Nanobody variants against a nucleotidyltransferase domain-containing protein from Oscillospiraceae

Target sequence: MANMNQARLEELTGIISRTVTAEQVYLFGSYAYGTPNEDSDLDLYVVIPDGSIPPAEAVKRIRRALCPVQDMPMDVVACRASTFRQRQQGPSLERTIARKGVLLYGQPEPEQRMA

Starting nanobody (both chains numbered sequentially): QVQLVESGGGLVQAGDSLRLSCAASGRIFILYAMAWFRQAPGKEREFVAAIRLSDGSTYYADSVRGRFTISKDNAKNTVNLRMNSLKSEDTAIYYCAARTAYYYRGYFSPDLRYYWGQGTQVTVSS

In silico complex, binder last:
């Protein structure tokens, strides 16, 4: 198992928030709401402001910044804030993240308070 | 995902001390901070004290600063609130809370998203 603890998760989140302007960072997938095993990715979703760098560029920069400290499989996804909110209108990864994900950085979406 | 269980509440006299404990279980690695809130009858829930889990930094409401001490025990995944010099105004249900997100160092509004315990009653008689 990867050495996941409070300090490690805070370190990774800090690297992300210093690398790109992010409105929110979420943990999703098995570490957030499933049963992780040795082969499980640490799944991170980054919500960036509308009008900022393209999501693909954000992912590229984040992966570079994480590479020196990465000690387990990691999946990084990025999306614009307006797209993140729009996708929540129906079944989607983003709706699952908003409902069941773990907010690591930023303020929750208004609907997240209905848990 | 995360469960919080408080203990240590009770009836004491003004001037006495009391220690509350909160045990966290489940996905505790996702937690950024743990805190105590309290709610007296007819009042809104208010912040009491908090501790950042990574480095042990502590935060206190002005009404309890100097009288209450929050601390953590990493081996037991517990957070304790030692309450000295208790006053009748401290009578309340005390709630343990835990938060995953950081964006504000030292900010602990009850309106933020927390995992909550069930609460433990503290009653201070004169």
């Amino acid at each position: 198992m990867a050495n996941m603890n409070q300090a490690r998760l805070e370190e990774l989140t800090g690297i992300i928030s210093r690398t790109v302007t992010a409105e929110q960072v979420y943990l999703f997938g098995s570490y957030a709401y499933g049963t992780p095993n040795e082969d499980s990715d640490l799944d991170l979703y980054v919500v960036i402001p509308d009008g900022s760098i393209p999501p693909a560029e954000a992912v590229k920069r984040i992966r570079r910044a994480l590479c020196p400290v990465q000690d387990m499989p990691m999946d990084v996804v990025a999306c614009r804030a307006s797209t993140f909110r729009q996708r929540q209108q129906g079944p989607s990864l983003e709706r699952t993240i908003a409902r069941k994900g773990v907010l690591l950085y930023g303020q929750p979406e208004p609907e997240q308070r209905m848990a | 995902q995360v469960q919080l269980v408080e203990s240590g509440g009770g009836l004491v006299q003004a001037g006495d001390s009391l220690r509350l404990s909160c045990a966290a279980s489940g996905r505790i690695f996702i937690l950024y901070a743990m805190a105590w809130f309290r709610q007296a009858p007819g009042k809104e829930r208010e912040f009491v004290a908090a501790i950042r889990l990574s480095d042990g930094s502590t935060y206190y409401a002005d009404s309890v600063r100097g009288r209450f001490t929050i601390s953590k025990d990493n081996a037991k995944n517990t957070v304790n609130l030692r309450m000295n010099s208790l006053k009748s105004e401290d009578t309340a249900i005390y709630y343990c809370a835990a938060r995953t997100a950081y964006y504000y160092r030292g900010y602990f509004s009850p309106d933020l998203r927390y995992y909550w315990g069930q609460g433990t009653q503290v009653t201070v008689s004169s």

All structures and binding outcomes here come from calculation, and none has been measured.

1. The first mutant is R52→N + S54→T, in CDR2. Both original residues engage target E10, R52 through a salt bridge and S54 through a hydrogen bond. Predicted binding is greatly reduced, and the nanobody can no longer be placed reliably. Losing the positive charge opposite E10 is a plausible cause, though the extra methyl at 54 could contribute.

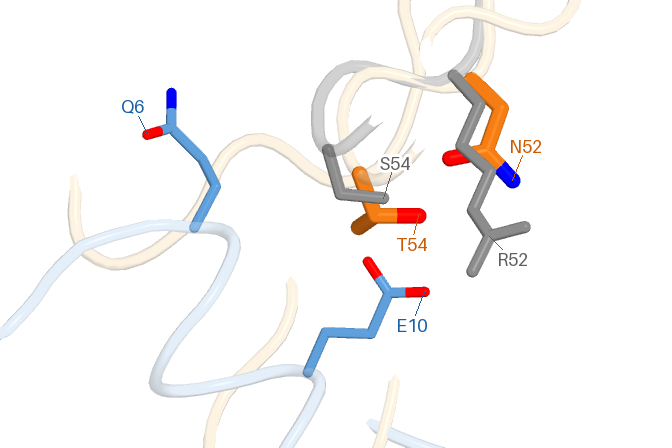
R52→N + S54→T near target Q6 and E10, overlaid on the earlier pose, with old side chains gray, new ones orange and target residues blue. These views use one predicted model apiece and draw its polar contacts as dashes; the discussion ignores those that don't recur across predictions.

2. Next comes Y32→A + T100→E. In CDR1, Y32 rests against target E10, while CDR3's T100 touches target V102 and hydrogen-bonds to the backbone of target L103. The calculation strongly disfavors the pair and finds no dependable binding mode. Alanine gives up the ring and glutamate puts a charge beside a hydrophobic strand, so either could be responsible.

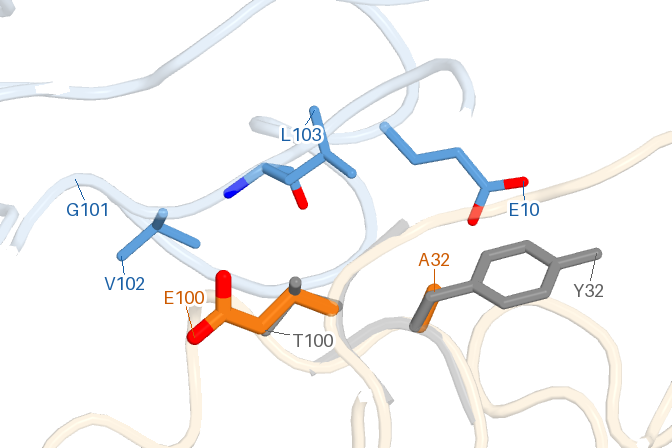
Y32→A + T100→E on the earlier pose, with target E10, V102 and L103.

3. T100→S + A101→Q changes neighbors in CDR3. T100 meets target V102 and L103, and A101 lies against target L103 and shares a backbone hydrogen bond with it. This mutant ranks far lower, with an uncertain pose. Serine lacks threonine's methyl and glutamine brings a polar amide to a leucine surface, so both may weaken the nonpolar contact.

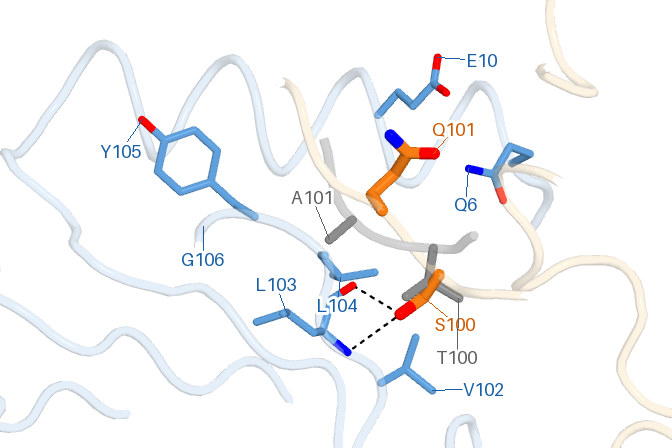
T100→S + A101→Q beside target V102 through G106.

4. Y102→S + D111→Q also alters CDR3. Y102 pairs its backbone with target L104 and leans on target Y105, whereas D111 has no lasting target contact. Predicted binding is improved, making this the baseline. S102 keeps the backbone pairing and adds hydrogen bonding to the target L104 backbone. Binder R113 gains contact with target P108, while binder I30 loses target L9. A small hydroxyl side chain may suit this strand edge, although removing the charge at 111 could also help.

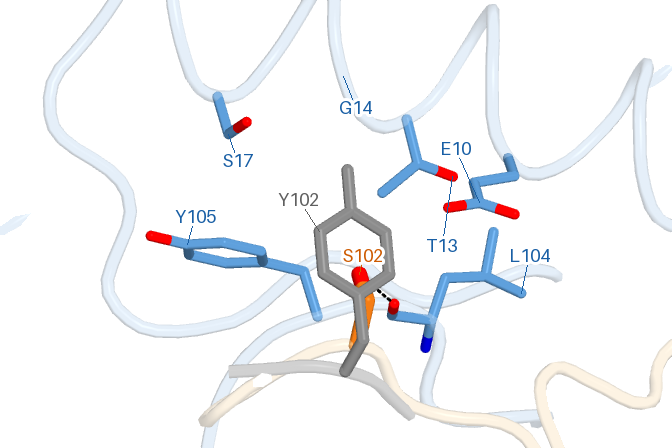
Y102→S near target L104 and Y105.

5. In R52→N + R105→Q, the arginine that forms the salt bridge to target E10 is replaced along with a CDR3 arginine that only grazes it. The mutant is predicted to bind much worse than the baseline, and its placement is unreliable. Both mutants containing R52→N fare badly, which points toward the salt bridge, but neither tests it alone.

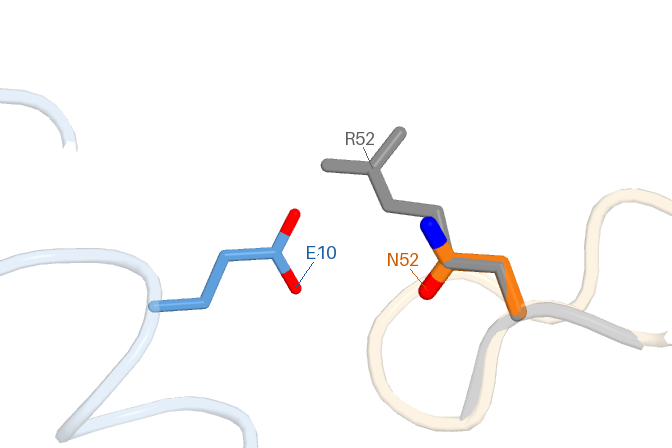
R52→N on the earlier pose, opposite target E10.

6. I28→Y + A101→G combines a CDR1 residue that brushes target Q6 with the alanine that touches target L103 and L104 and backbone-bonds to the former. The combination is predicted to diminish binding sharply, leaving no trustworthy pose. Glycine removes the nonpolar contact and may loosen CDR3, while tyrosine may be awkward at 28.

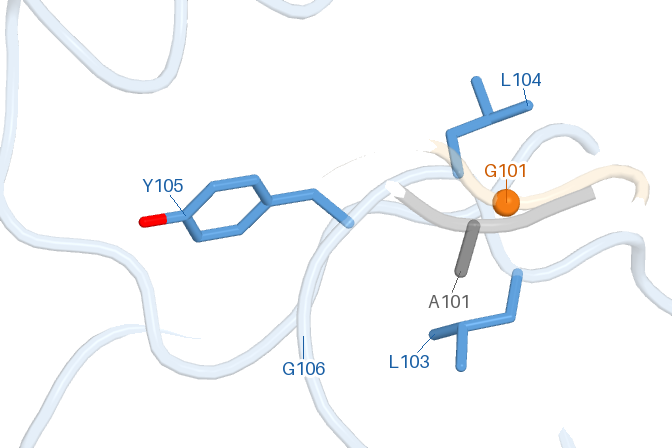
A101→G on the earlier pose, along target L103 through G106.

7. Y104→K + Y107→D replaces CDR3 tyrosines that make no persistent contact with the target. The calculation favors this mutant, and it becomes the baseline. The new side chains also stay off the target, but binder S102 gains a backbone hydrogen bond with target G106, and binder Y103 a hydrogen bond to target Q107. The benefit may be indirect, through the shape of the loop, and cannot be assigned to either replacement.

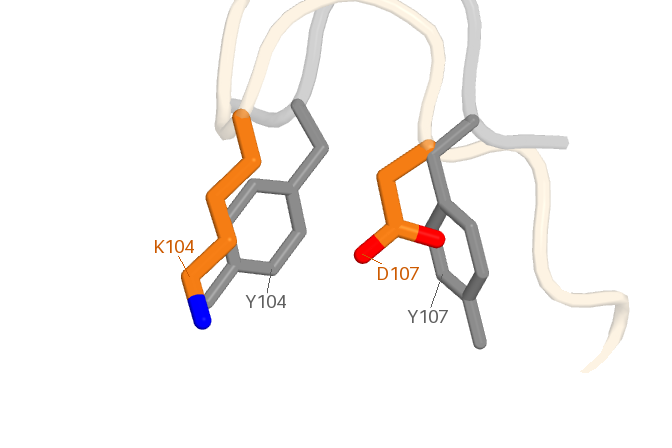
Y104→K + Y107→D, with no target residue near enough to draw.

8. The next mutant is L31→F + S54→F. In CDR1, L31 makes only glancing contact with target Q6, while S54 sits against target A7 and hydrogen-bonds to target E10. It ranks far below the baseline, and the calculation cannot settle on a complex. Phenylalanine at 54 cannot make that hydrogen bond, and either ring might crowd the target's N-terminal helix.

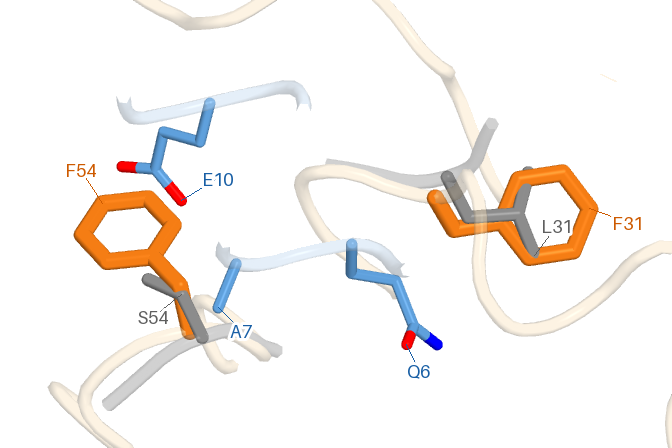
L31→F + S54→F on the earlier pose, near target Q6, A7 and E10.

9. A101→Y is a single replacement. The alanine now touches target L103, L104 and Y105, with its backbone bonded to L103. Tyrosine is predicted to boost binding and joins the baseline. It covers target L103 and L104 and reaches P108, but loses the Y105 contact and the backbone bond. Binder S102 also loses its additional bond to target L104, and binder L112 its contact with target Q107. A broad ring against leucine and proline apparently outweighs these losses.

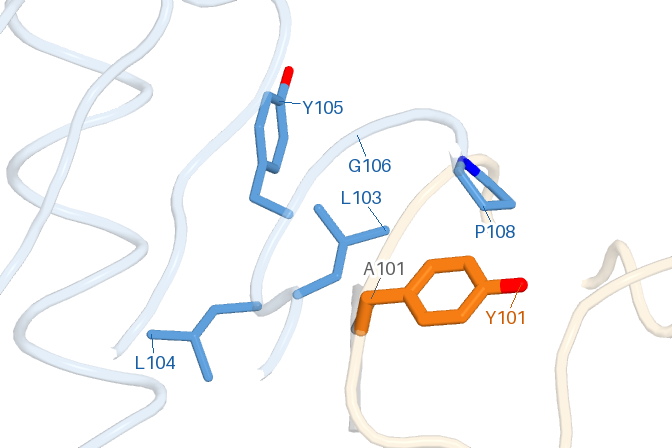
A101→Y beside target L103 through G106 and P108.

10. F29→W changes the CDR1 ring nestled among target M4, N5, L9 and Y31, at a position that also backbone-bonds to target Q6. Predicted binding is reduced, so phenylalanine stays. W29 retains the M4, N5 and Q6 contacts, and the backbone of binder I28 gains a bond to Q6, but target L9 and Y31 are no longer reached. The larger indole probably cannot settle as deeply into this hydrophobic patch.

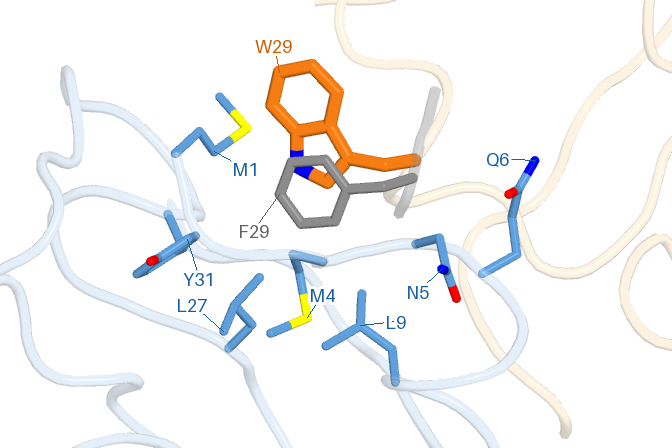
F29→W among target M4, N5, Q6, L9, L27 and Y31.

11. S54→K + Y103→H alters the serine that touches target A7 and bonds to E10, plus the tyrosine that lies along target G106 and Q107 and bonds to Q107. The mutant is strongly disfavored by the calculation. K54 touches A7 and E10 without a hydrogen bond or salt bridge, and H103 keeps only a packing contact with Q107. The lost hydrogen bonds may explain the drop, and a nearby positive charge does not make up for them.

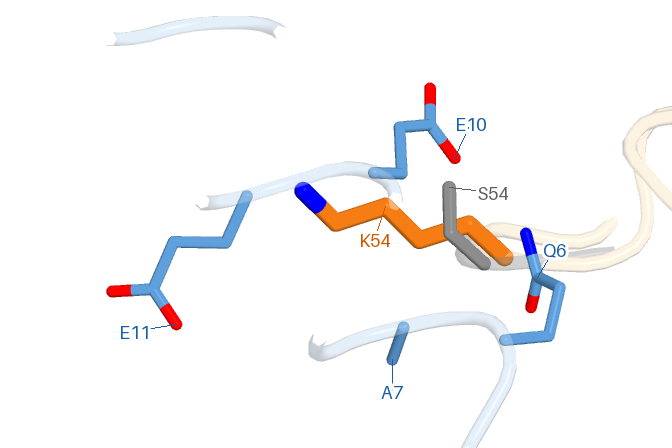
S54→K near target Q6, A7, E10 and E11.

12. R27→M + R113→Y replaces arginines in CDR1 and CDR3. R27 hydrogen-bonds to the backbone of target S30, Y31, A32 and G34 and rests on target A32 and Y33. R113 touches target P108 and bonds to the backbone of target E109. Predicted binding is heavily reduced, with no credible pose. Methionine cannot donate arginine's hydrogen bonds to backbone carbonyls, a likely cost, though the change at 113 may matter too.

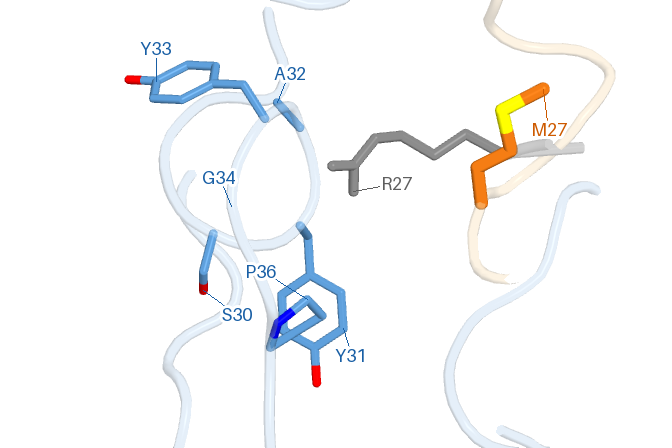
R27→M beside target S30 through G34 and P36.

13. Y101→W + S102→D changes the ring on target L103, L104 and P108, and the serine whose backbone pairs with target L104 and G106. This mutant is predicted to bind far worse, and its position on the target is doubtful. Tryptophan may be too bulky here, or aspartate may be repelled by the strand's carbonyls.

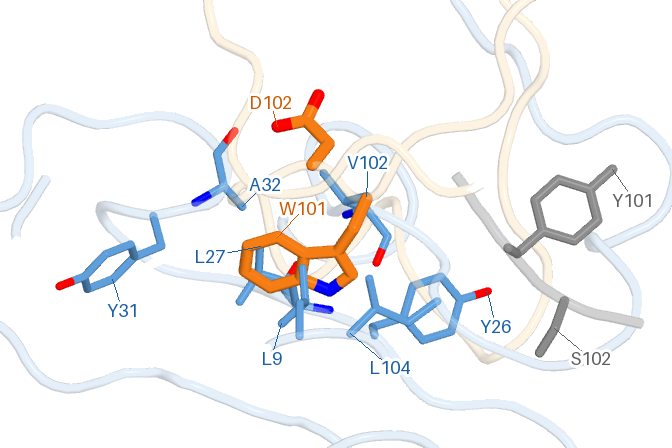
Y101→W + S102→D on the earlier pose, with target residues including Y31, V102 and L104.

14. L31→V + S102→G shortens the leucine that skims target Q6 and removes the side chain from the serine paired with target L104 and G106. It ranks lower than the baseline. Both positions keep their contacts, which therefore do not explain the result. Added flexibility from glycine is one possibility.

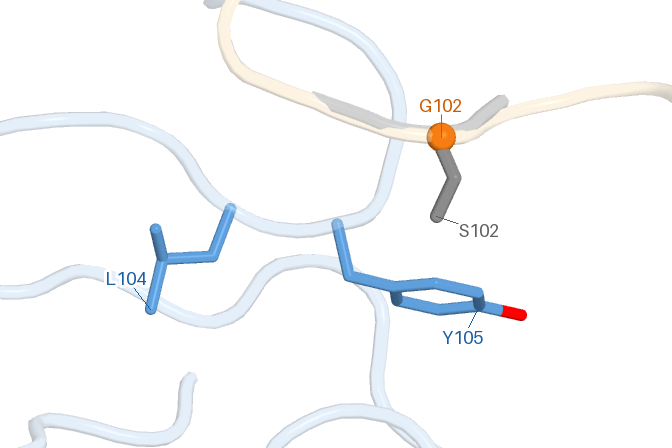
S102→G next to target L104 and Y105.

15. Y32→H swaps the ring lying against target E10 for a smaller, more polar one. Predicted binding is essentially unchanged, and the baseline keeps tyrosine. H32 hydrogen-bonds to E10, binder L53 gains contact with target Q6, and binder S54 shifts its packing from target A7 to E10. The new interactions seem roughly to balance those given up.

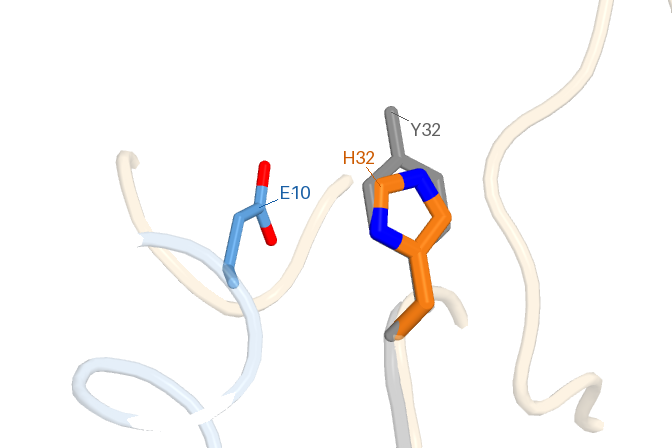
Y32→H opposite target E10.

16. Y32→V + S102→G replaces the tyrosine on target E10 and the serine paired with target L104 and G106. The calculation disfavors it by a wide margin. G102 keeps its backbone bonds, but V32 has no stable target contact, binder S54 loses target A7, and binder Y103 loses target G106. The drop exceeds that of mutant 14, which shares the glycine, suggesting that position 32 needs to reach E10.

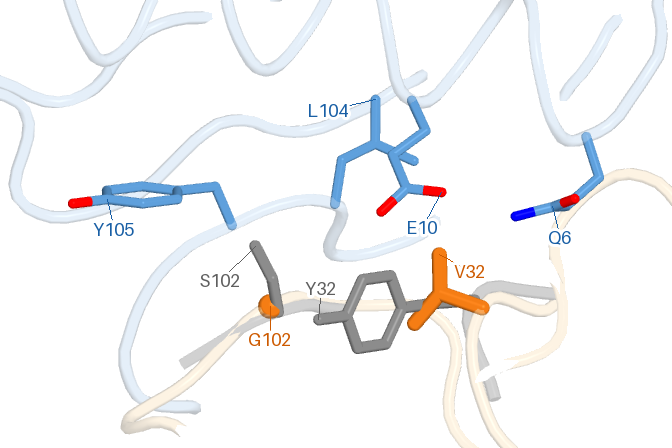
Y32→V + S102→G with target Q6, E10, L104 and Y105.

The best design overall is mutant 9, carrying A101→Y + Y102→S + Y104→K + Y107→D + D111→Q. It ranks far higher than the starting nanobody, and its interface is predicted with confidence.

Final sequence: QVQLVESGGGLVQAGDSLRLSCAASGRIFILYAMAWFRQAPGKEREFVAAIRLSDGSTYYADSVRGRFTISKDNAKNTVNLRMNSLKSEDTAIYYCAARTYSYKRGDFSPQLRYYWGQGTQVTVSS

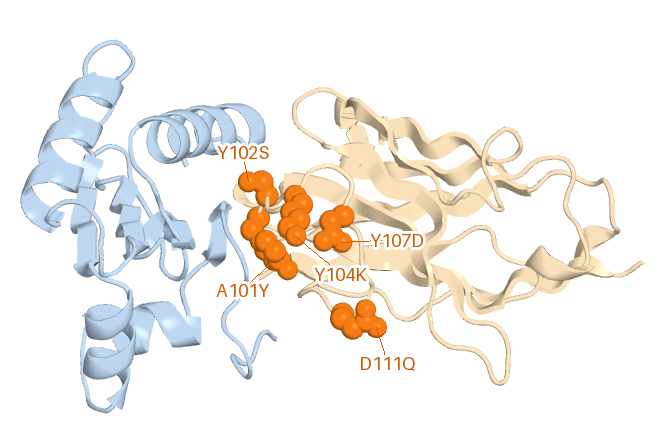
The final complex, with the target pale blue, the nanobody pale orange and the side chains changed from the start as orange spheres.

In CDR1, the predictions favor an arginine at 27 to bond with the backbone of the target's S30 to G34 segment, and phenylalanine over tryptophan at 29 to fit against target L9 and Y31. Around target E10, they favor the positive charge of binder R52, the small hydroxyl of S54, and a ring at 32, either tyrosine or histidine.

Along the target's V102 to E109 stretch, the favored CDR3 has threonine at 100, tyrosine at 101 to cover the leucines and proline, and serine at 102 to pair with the backbone. Binder Y103 and R113 add hydrogen bonds farther along. Charged residues at 104 and 107 and glutamine at 111 are favored in the combinations tried, without steady target contact.

The predictions argue against removing the arginines at 27 and 52, enlarging 54, putting alanine or valine at 32, or placing glycine or acidic residues within 100 to 102. These cautions come from paired replacements, so they are less certain than the single-replacement results at 29, 32 and 101.